Design review of a nanobody against a bacterial PD-(D/E)XK endonuclease-like protein

The surface covered by this nanobody lay on a bacterial PD-(D/E)XK endonuclease-like domain-containing protein. It ran from hydrophobic strand residues and a proline-rich loop, under the binder's CDR2, to a second loop and several helices, under CDR3. Every statement about binding here comes from a prediction, and the structures too were computed rather than measured.

Target sequence: MKKKEDKKSPPYISVSQVRTYLQCGMKYYFRYFEKIQTSPTGPMIRGSSVDKAANDHFDIKADNGFGLKRNDFIDLAVSEHDYNADNAEMDITKQTSRDRLAEISKKYHVTHAQELTPLSKNAVQLKINGDIGLDIPVLGFADLITKDGVVIDNKVRKQNRVNDLTKDIQLVTYADVGNFNKVGIALVTDNKNPKAEIYTAQISDSSKTLVRERIKSVRNGIKKNVFLPAPEGSWYCSEKWCSFWNICPYGDG

Starting nanobody: QVQLQESGGGLVQPGGSLRLSCAASGFRFGDDFLSWVRQAPGEGREWVSSIFWDDPFMYYADSVKGRFTIARDNVKNTLYLLMDSLKSDDTAVYYCARTIFEFFIFSWGQGTQVTVSS

Co-folded model of the target and the binder:
Amino acid sequence: MKKKEDKKSPPYISVSQVRTYLQCGMKYYFRYFEKIQTSPTGPMIRGSSVDKAANDHFDIKADNGFGLKRNDFIDLAVSEHDYNADNAEMDITKQTSRDRLAEISKKYHVTHAQELTPLSKNAVQLKINGDIGLDIPVLGFADLITKDGVVIDNKVRKQNRVNDLTKDIQLVTYADVGNFNKVGIALVTDNKNPKAEIYTAQISDSSKTLVRERIKSVRNGIKKNVFLPAPEGSWYCSEKWCSFWNICPYGDG
Amino acid sequence: QVQLQESGGGLVQPGGSLRLSCAASGFRFGDDFLSWVRQAPGEGREWVSSIFWDDPFMYYADSVKGRFTIARDNVKNTLYLLMDSLKSDDTAVYYCARTIFEFFIFSWGQGTQVTVSS
Repeated sequence: MKKKEDKKSPPYISVSQVRTYLQCGMKYYFRYFEKIQTSPTGPMIRGSSVDKAANDHFDIKADNGFGLKRNDFIDLAVSEHDYNADNAEMDITKQTSRDRLAEISKKYHVTHAQELTPLSKNAVQLKINGDIGLDIPVLGFADLITKDGVVIDNKVRKQNRVNDLTKDIQLVTYADVGNFNKVGIALVTDNKNPKAEIYTAQISDSSKTLVRERIKSVRNGIKKNVFLPAPEGSWYCSEKWCSFWNICPYGDG
Repeated sequence: QVQLQESGGGLVQPGGSLRLSCAASGFRFGDDFLSWVRQAPGEGREWVSSIFWDDPFMYYADSVKGRFTIARDNVKNTLYLLMDSLKSDDTAVYYCARTIFEFFIFSWGQGTQVTVSS
């Protein structure tokens, strides 16, 4: 007998869930109800490897004021990258990806790792567990809270630009739950000659309210089993960009 | 180097119990979303259980609810799966996994075989 109610959403909501649902309700369904495992991409591995090295750097910096030396930072990022690359759908060769990651990590270390100072030891990978009026908690991790009270998210991206931070679901949610009013992205570009930039914004109570209401709407849709597919013509709704293409009724399934 | 190593599998009769362990070296579990995944012969990998931080953020596939318990020991840097009331359908290689974004699997160990047969 097929198990009735084998599939249900997690007992919490995360920013990743909200972003996925808003992008494509069918993708949310496969990822969070069906819990179908997918492989990370090369860019995801490079980004997460820098994040891991940055976490260790700022943990140490909160204690000793200096963090990691440059080569130790790079070695940590490369070690994380190499361990995970074998399980990933790489966009470029493992060796080319490692070399790029080393340059990205070097750039992060000589810029953001020096410029940013954690508020305290507990401000590195700050656990977010918040009540915004839902039946389940909002959970996540803020990468860093600086001594000036700025909620920082690390990003490794191809383009040296960011969208409107006052509408960023992750940053605004973490500012709301953690009672902060300034957010930022510590960006490094994903290429062989990386550039680094910090983008910041002030977050108003109205921005917090709008994002909170968006999360509530998403939660309501999930509870009612409403899983709308991506808007027609969306570039990410394709065999190249969607891991669920072969099983999705709106794809080739 | 970063490694995950599962142990504790074996042959057990239906209704029996096992405790699986996953020791991590080269990194700490601290901020990771941790999971057990299993793979029966000729099948894809099936999610079994996950833990995010601590209780109450542990959750399970419906096929194992009430029978399996996931736990972590940050001092020993070890993830556990306590399996009770085992059934033949539980026969599989069990892997521990360190994941990002809840369901992307970064890496896993070599696995440990669990065989439930009468």

Residues are numbered sequentially along each chain, not by an antibody scheme. Each variant carried swaps in the binder and was compared with its parent, the best design at that point.

Ile105Tyr changed a CDR3 residue that rested against target Gln37. Swapping in tyrosine left the nanobody a stronger predicted binder, and this variant became the parent. Tyr105 kept that contact, and both it and binder Phe103 formed main-chain hydrogen bonds with target Thr38, although binder Trp108 left target Asn87. The gain may have come from this backbone pairing more than from the ring itself.

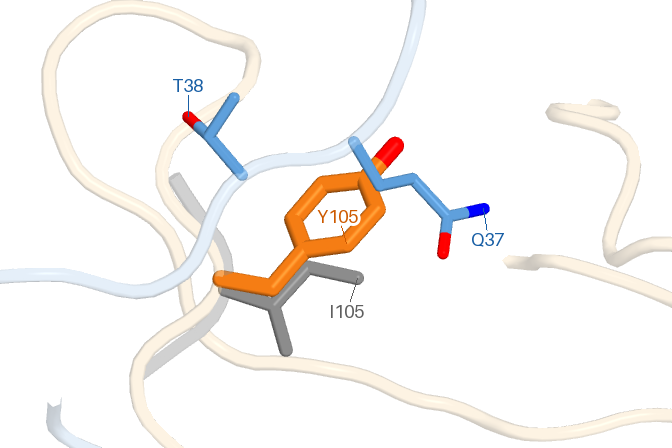
Ile105Tyr, with the old side chain in gray, the new one in orange, and target Gln37 and Thr38 in blue. In every panel, a dashed line is a polar contact in that particular model; the description keeps to bonds found in a majority of the models.

Trp53Pro + Phe104Pro replaced a CDR2 residue touching target Lys127 and Phe141 and a CDR3 residue touching target Arg31, Thr38 and Met44. This variant was predicted to bind more loosely than the parent and was set aside. It could not be placed reliably on the target. Proline restricts the backbone and removes an amide hydrogen, so either loop may have been distorted as well as losing a ring.

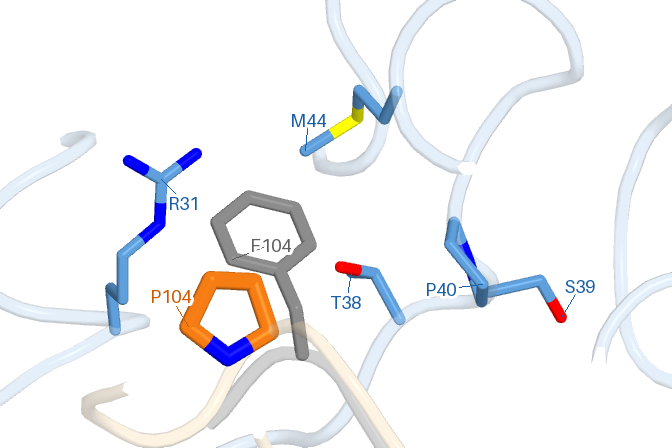
Phe104Pro beside target Arg31, Thr38, Pro40 and Met44.

Phe57Met + Phe103Ser altered two rings. Phe57 in CDR2 lay against target Asn129, Pro137 and Leu139, while Phe103 in CDR3 met target Arg31, Tyr32 and Lys35 and paired with the Thr38 backbone. The swaps amounted to a large downgrade in predicted binding, and the parent stayed. No dependable pose emerged. Lost aromatic packing was a plausible cause, though the two swaps could not be separated.

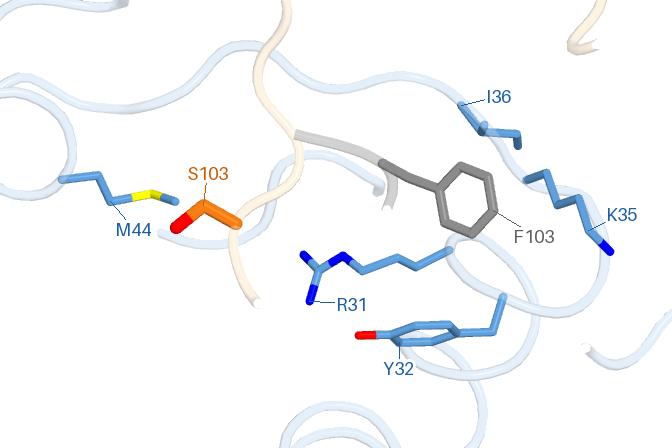
Phe103Ser, laid onto the parent's pose, with target Arg31, Tyr32 and Lys35.

Phe29Ser changed a CDR1 residue with no consistent target contact. Predicted affinity was compromised, and the swap was dropped. Ser29 only grazed target Lys52 and Asp56, and binder Phe103 lost its contact with target Arg31. The phenylalanine at 29 may have supported the binder's own loop structure.

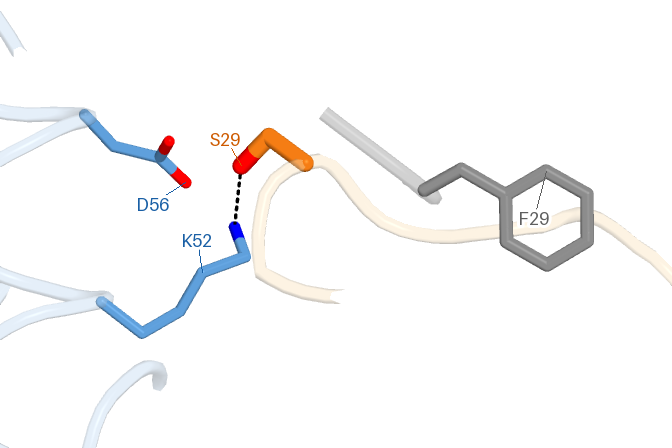
Phe29Ser near target Lys52 and Asp56.

Arg98Trp replaced a CDR3 residue that formed a salt bridge with target Glu80 but also sat near the positive charge of target Lys52. Swapping in tryptophan gave a weaker predicted binder, so arginine stayed. Trp98 merely brushed target Glu80, Tyr83 and Asn84, and binder residues 103 and 105 lost their backbone pairing with target Thr38. The salt bridge was probably worth more than relief from the nearby repulsion.

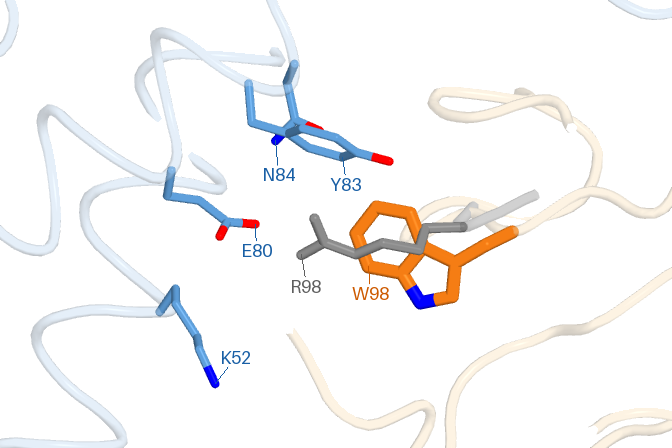
Arg98Trp among target Lys52, Glu80, Tyr83 and Asn84.

Phe57Trp + Phe103Trp + Ser107Asn enlarged the rings facing target Leu139 and Tyr32, respectively, and replaced a CDR3 serine that touched target Tyr83 and hydrogen-bonded to Asn84. The variant was predicted to bind far more loosely and was discarded. Its position on the target was uncertain. Crowding was possible, since every swap added bulk.

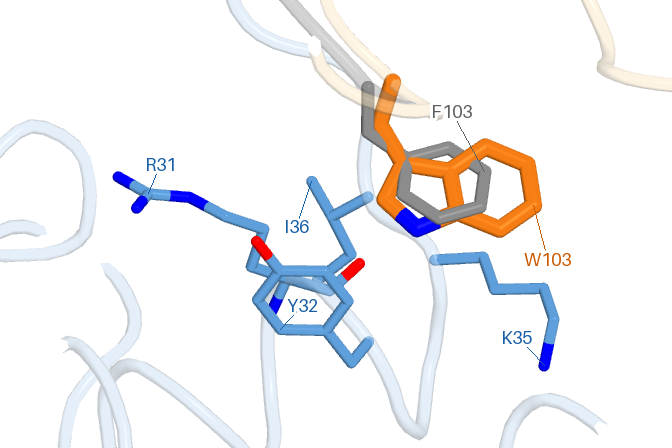
Phe103Trp with target Arg31, Tyr32, Lys35 and Ile36.

Trp53Pro, this time alone, removed the indole lying against target Lys127 and Phe141. It counted as a downgrade to predicted binding and was not kept. Pro53 reached only Phe141, while binder Phe57 left target Asn129 and binder Phe106 lost a backbone hydrogen bond to target Asn87. In this parent, the large ring apparently helped seat CDR2 on the strands.

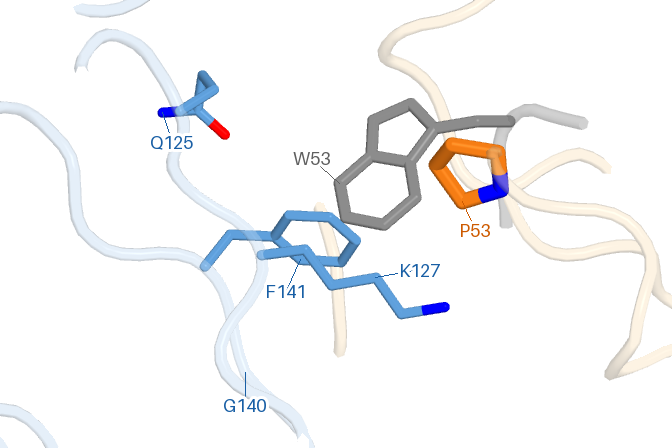
Trp53Pro beside target Lys127, Gly140 and Phe141.

Phe57Met + Ser107Trp replaced the ring on target Asn129, Pro137 and Leu139 and the serine beside target Tyr83 and Asn84. Predicted affinity was severely compromised, and the parent stood. The variant had no trustworthy placement, so contacts could not explain the result. Tryptophan may have been too bulky against the helix, but Phe57Met had now appeared in two large losses and could also have been responsible.

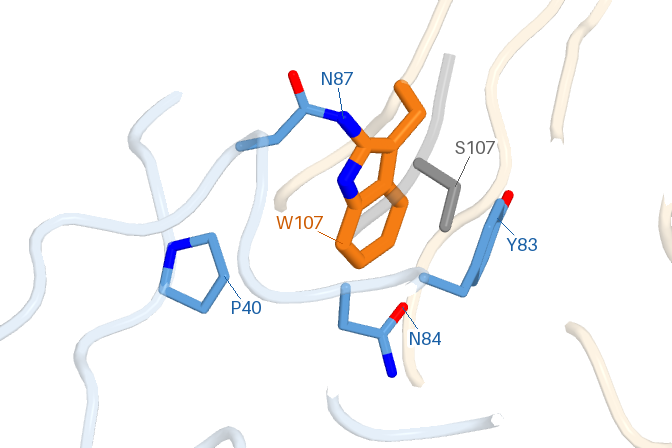
Ser107Trp near target Pro40, Tyr83, Asn84 and Asn87.

Phe104Val + Tyr105Ile shrank the residue touching target Arg31, Thr38 and Met44 and restored the original isoleucine beside target Gln37. The swaps left a far stronger predicted binder, which became the parent. Val104 settled against target Pro40. Ile105 kept the Gln37 contact and Thr38 pairing and added a backbone hydrogen bond to target Asn87, although binder Ser107 lost its bond to target Asn84. Because this design differed from the start only by Phe104Val, valine accounted for the gain over the start. A compact, beta-branched residue probably suited the backbone pairing here, which evidently did not require tyrosine.

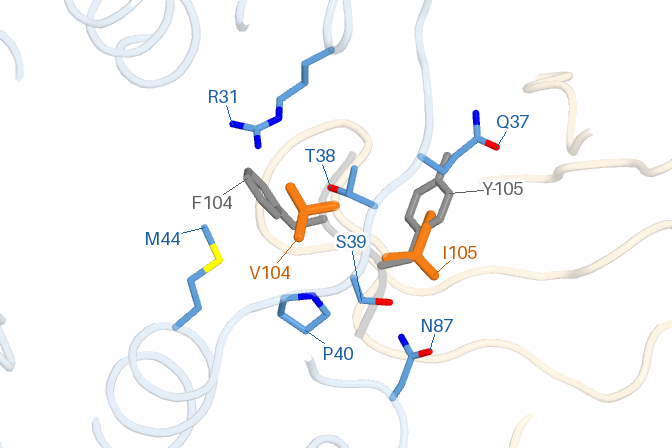
Phe104Val + Tyr105Ile with target Arg31, Gln37, Thr38, Pro40, Met44 and Asn87.

Phe52Thr + Trp53Pro + Phe103Leu replaced the CDR2 ring on target Leu139, its neighbor on target Lys127 and Phe141, and the CDR3 ring on target Arg31, Tyr32 and Lys35. The variant was predicted to bind much like the parent, which was retained. Thr52 touched target Tyr12 as well as Leu139, and binder Phe57 gained target Pro11 and Tyr12. Pro53 kept only Phe141, and Leu103 kept Lys35 and the backbone pairing. New packing around Tyr12 may have offset the losses.

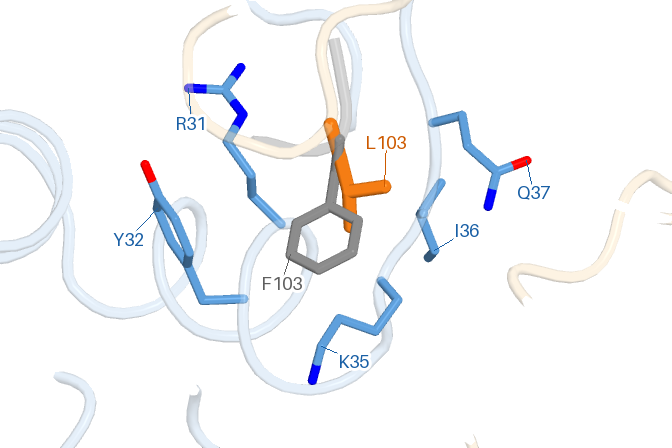
Phe103Leu with target Arg31, Tyr32, Lys35 and Gln37.

Phe33Ile + Phe103Leu combined a swap at a CDR1 position lacking lasting target contact with the same replacement of the ring on target Arg31, Tyr32 and Lys35. This pair was a downgrade to predicted binding and was dropped. Ile33 made no lasting contact either. Leu103 kept its backbone pairing and touched target Lys35 and Gln37, but not Arg31 or Tyr32. That loss may have gone uncompensated here, or Ile33 may have disturbed the binder's own packing.

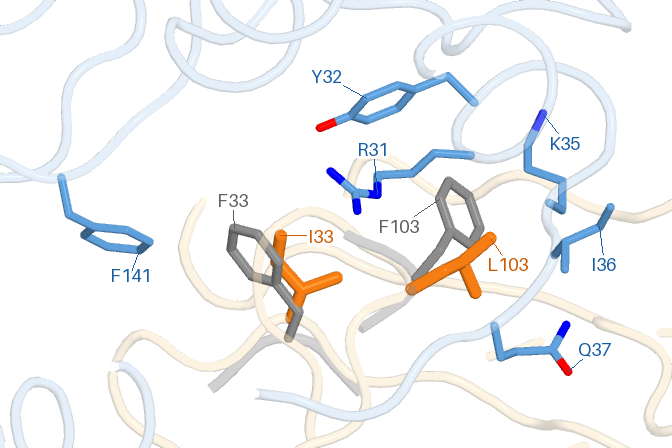
Phe33Ile + Phe103Leu with target Arg31, Tyr32, Lys35, Gln37 and Phe141.

Arg28Asn + Trp53Asp + Ile100Asn changed a CDR1 residue grazing target Lys52, the tryptophan on target Lys127 and Phe141, and a CDR3 residue grazing target Ser48. Modelled affinity fell sharply, and none was kept. Asn28 and Asp53 had no stable contacts, and Asn100 only brushed target Met44. Binder Glu102 lost its hydrogen bond to target Tyr12. Putting a charge opposite a hydrophobic patch likely contributed, though that swap was not isolated.

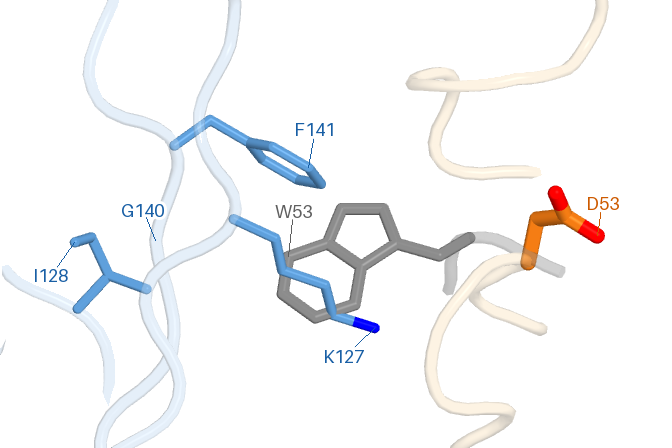
Trp53Asp near target Lys127, Ile128, Gly140 and Phe141.

Phe52Thr + Pro56Asp + Phe106Ala changed the ring on target Leu139, a CDR2 proline without consistent contact, and a CDR3 ring lying against target Pro40, Ile45, Ser48 and Asn84. The result was a stronger predicted binder, and all three swaps passed into the new parent. Thr52 again touched target Tyr12 and Leu139, Asp56 stayed clear, and Ala106 made only glancing contacts. Binder Trp53 shifted from target Lys127 toward Ser14 and Gly140, and framework Leu4 gained a backbone hydrogen bond to target Tyr83. Less bulk may have let the binder settle differently, but no single swap could be credited.

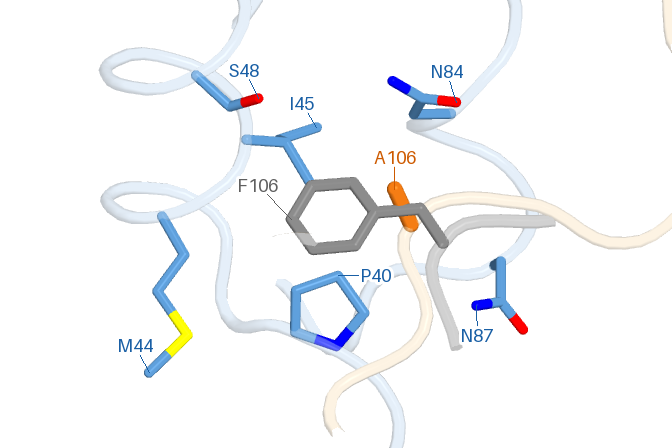
Phe106Ala among target Pro40, Ile45, Ser48, Asn84 and Asn87.

Thr52Ile + Ile105His replaced the threonine on target Tyr12 and Leu139 and the isoleucine that touched target Gln37 and made backbone hydrogen bonds to Thr38 and Asn87. The variant was predicted to bind far more loosely and was set aside. Ile52 kept only Tyr12. His105 hydrogen-bonded to Gln37 but lost both backbone bonds. Unpairing CDR3 from the target loop was a likely cause, although Ile52 may have shared in it.

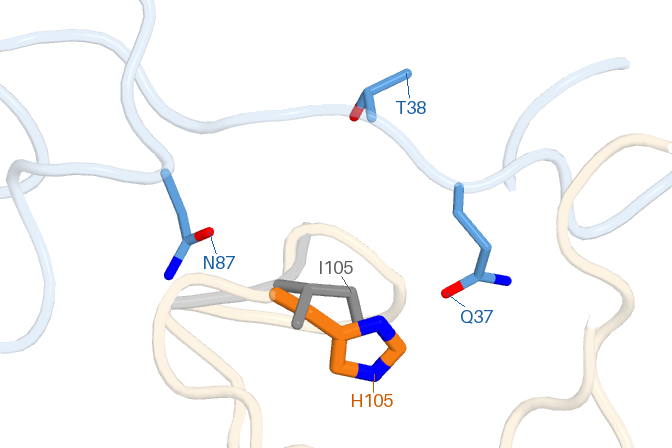
Ile105His with target Gln37, Thr38 and Asn87.

Phe33Tyr + Asp54Arg + Ile105Tyr changed a CDR1 ring now touching target Tyr12, a CDR2 aspartate that met target Lys127 and hydrogen-bonded to Asn129, and the isoleucine beside target Gln37. Together they were a large downgrade to predicted binding, and the parent stayed. Tyr33 hydrogen-bonded to Tyr12, Arg54 only skimmed target Val124 and Gln125, and Tyr105 kept its pairing with target Thr38 but lost Asn87. Repulsion between Arg54 and Lys127 was a reasonable suspect, since tyrosine at 105 had helped in an earlier background.

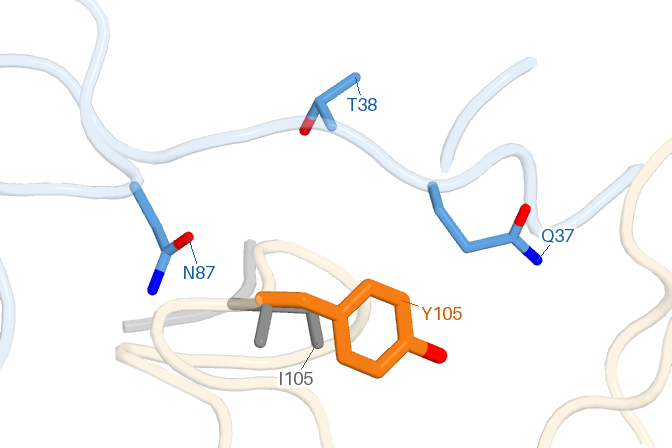
Ile105Tyr with target Gln37, Thr38 and Asn87.

Phe57Tyr added a hydroxyl to the ring lying among target Pro11, Tyr12, Pro137 and Leu139. Predicted affinity was compromised, and phenylalanine was retained. Tyr57 kept Pro137 and Leu139 but left Pro11 and Tyr12, and binder Trp53 lost target Gly140. This largely nonpolar site probably had little room for a polar tip.

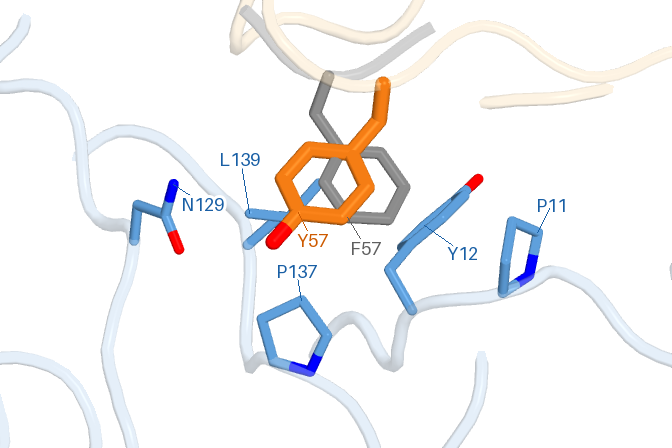
Phe57Tyr among target Pro11, Tyr12, Pro137 and Leu139.

Phe27Val + Tyr59Asn replaced a CDR1 ring with no regular target contact and a CDR2 tyrosine that covered target Pro10, Pro11 and Tyr12 and hydrogen-bonded to Tyr12. The swaps left a far weaker predicted binder and were discarded. Val27 grazed target Glu80, Asn59 reached only Pro11, and binder Thr52, Trp53 and Asp54 each lost contact with part of their sites. Removing the ring from the prolines may have loosened CDR2, though Val27 could also have unsettled CDR1.

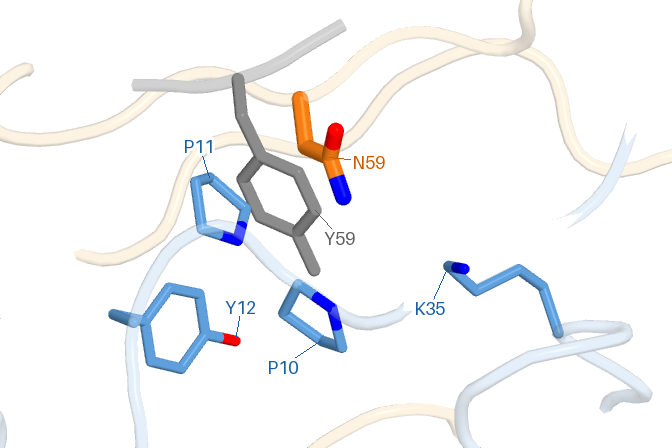
Tyr59Asn beside target Pro10, Pro11, Tyr12 and Lys35.

The best design overall carried Phe52Thr + Pro56Asp + Phe104Val + Phe106Ala relative to the start. It was predicted to bind far better than the starting nanobody, with a confidently modelled interface.

Final nanobody: QVQLQESGGGLVQPGGSLRLSCAASGFRFGDDFLSWVRQAPGEGREWVSSITWDDDFMYYADSVKGRFTIARDNVKNTLYLLMDSLKSDDTAVYYCARTIFEFVIASWGQGTQVTVSS

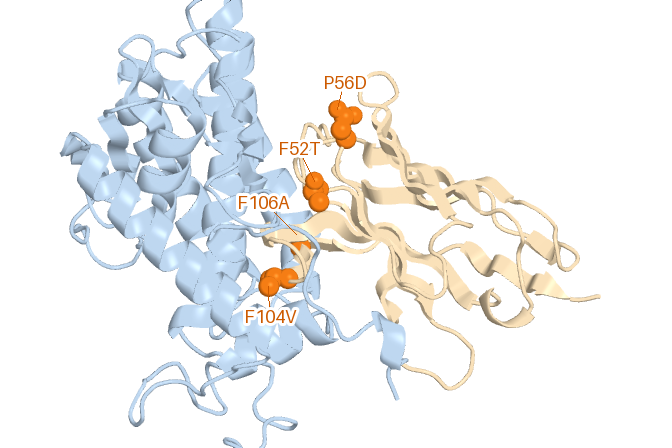
The final complex, with the target in pale blue, the binder in pale orange, and side chains that differ from the start as orange spheres.

The predictions favored a binder whose CDR3 paired its backbone with target Thr38 through positions 103 and 105. Compact valine at 104 was the clearest gain, flanked by phenylalanine at 103 against target Arg31, Tyr32 and Lys35 and isoleucine at 105 against target Gln37. Binder Arg98 supplied the salt bridge to target Glu80, and binder Glu102, never varied, hydrogen-bonded to target Tyr12, Ser14, Gln17 and Tyr32. In CDR2 the predictions favored aromatic cover: Trp53 on target Phe141, Phe57 between target Tyr12 and Leu139, and Tyr59 on target Pro10 and Pro11. Smaller residues at 52 and 106 were favored as a package with Asp56.

The predictions argued against serine at binder position 29, a lone proline swap at 53, a hydroxyl on the ring at 57 and tryptophan at 98. Less certainly, because these came only in combinations, they also argued against aspartate at 53, arginine at 54, asparagine at 59, serine or tryptophan at 103, proline at 104, histidine at 105 and added bulk at 107.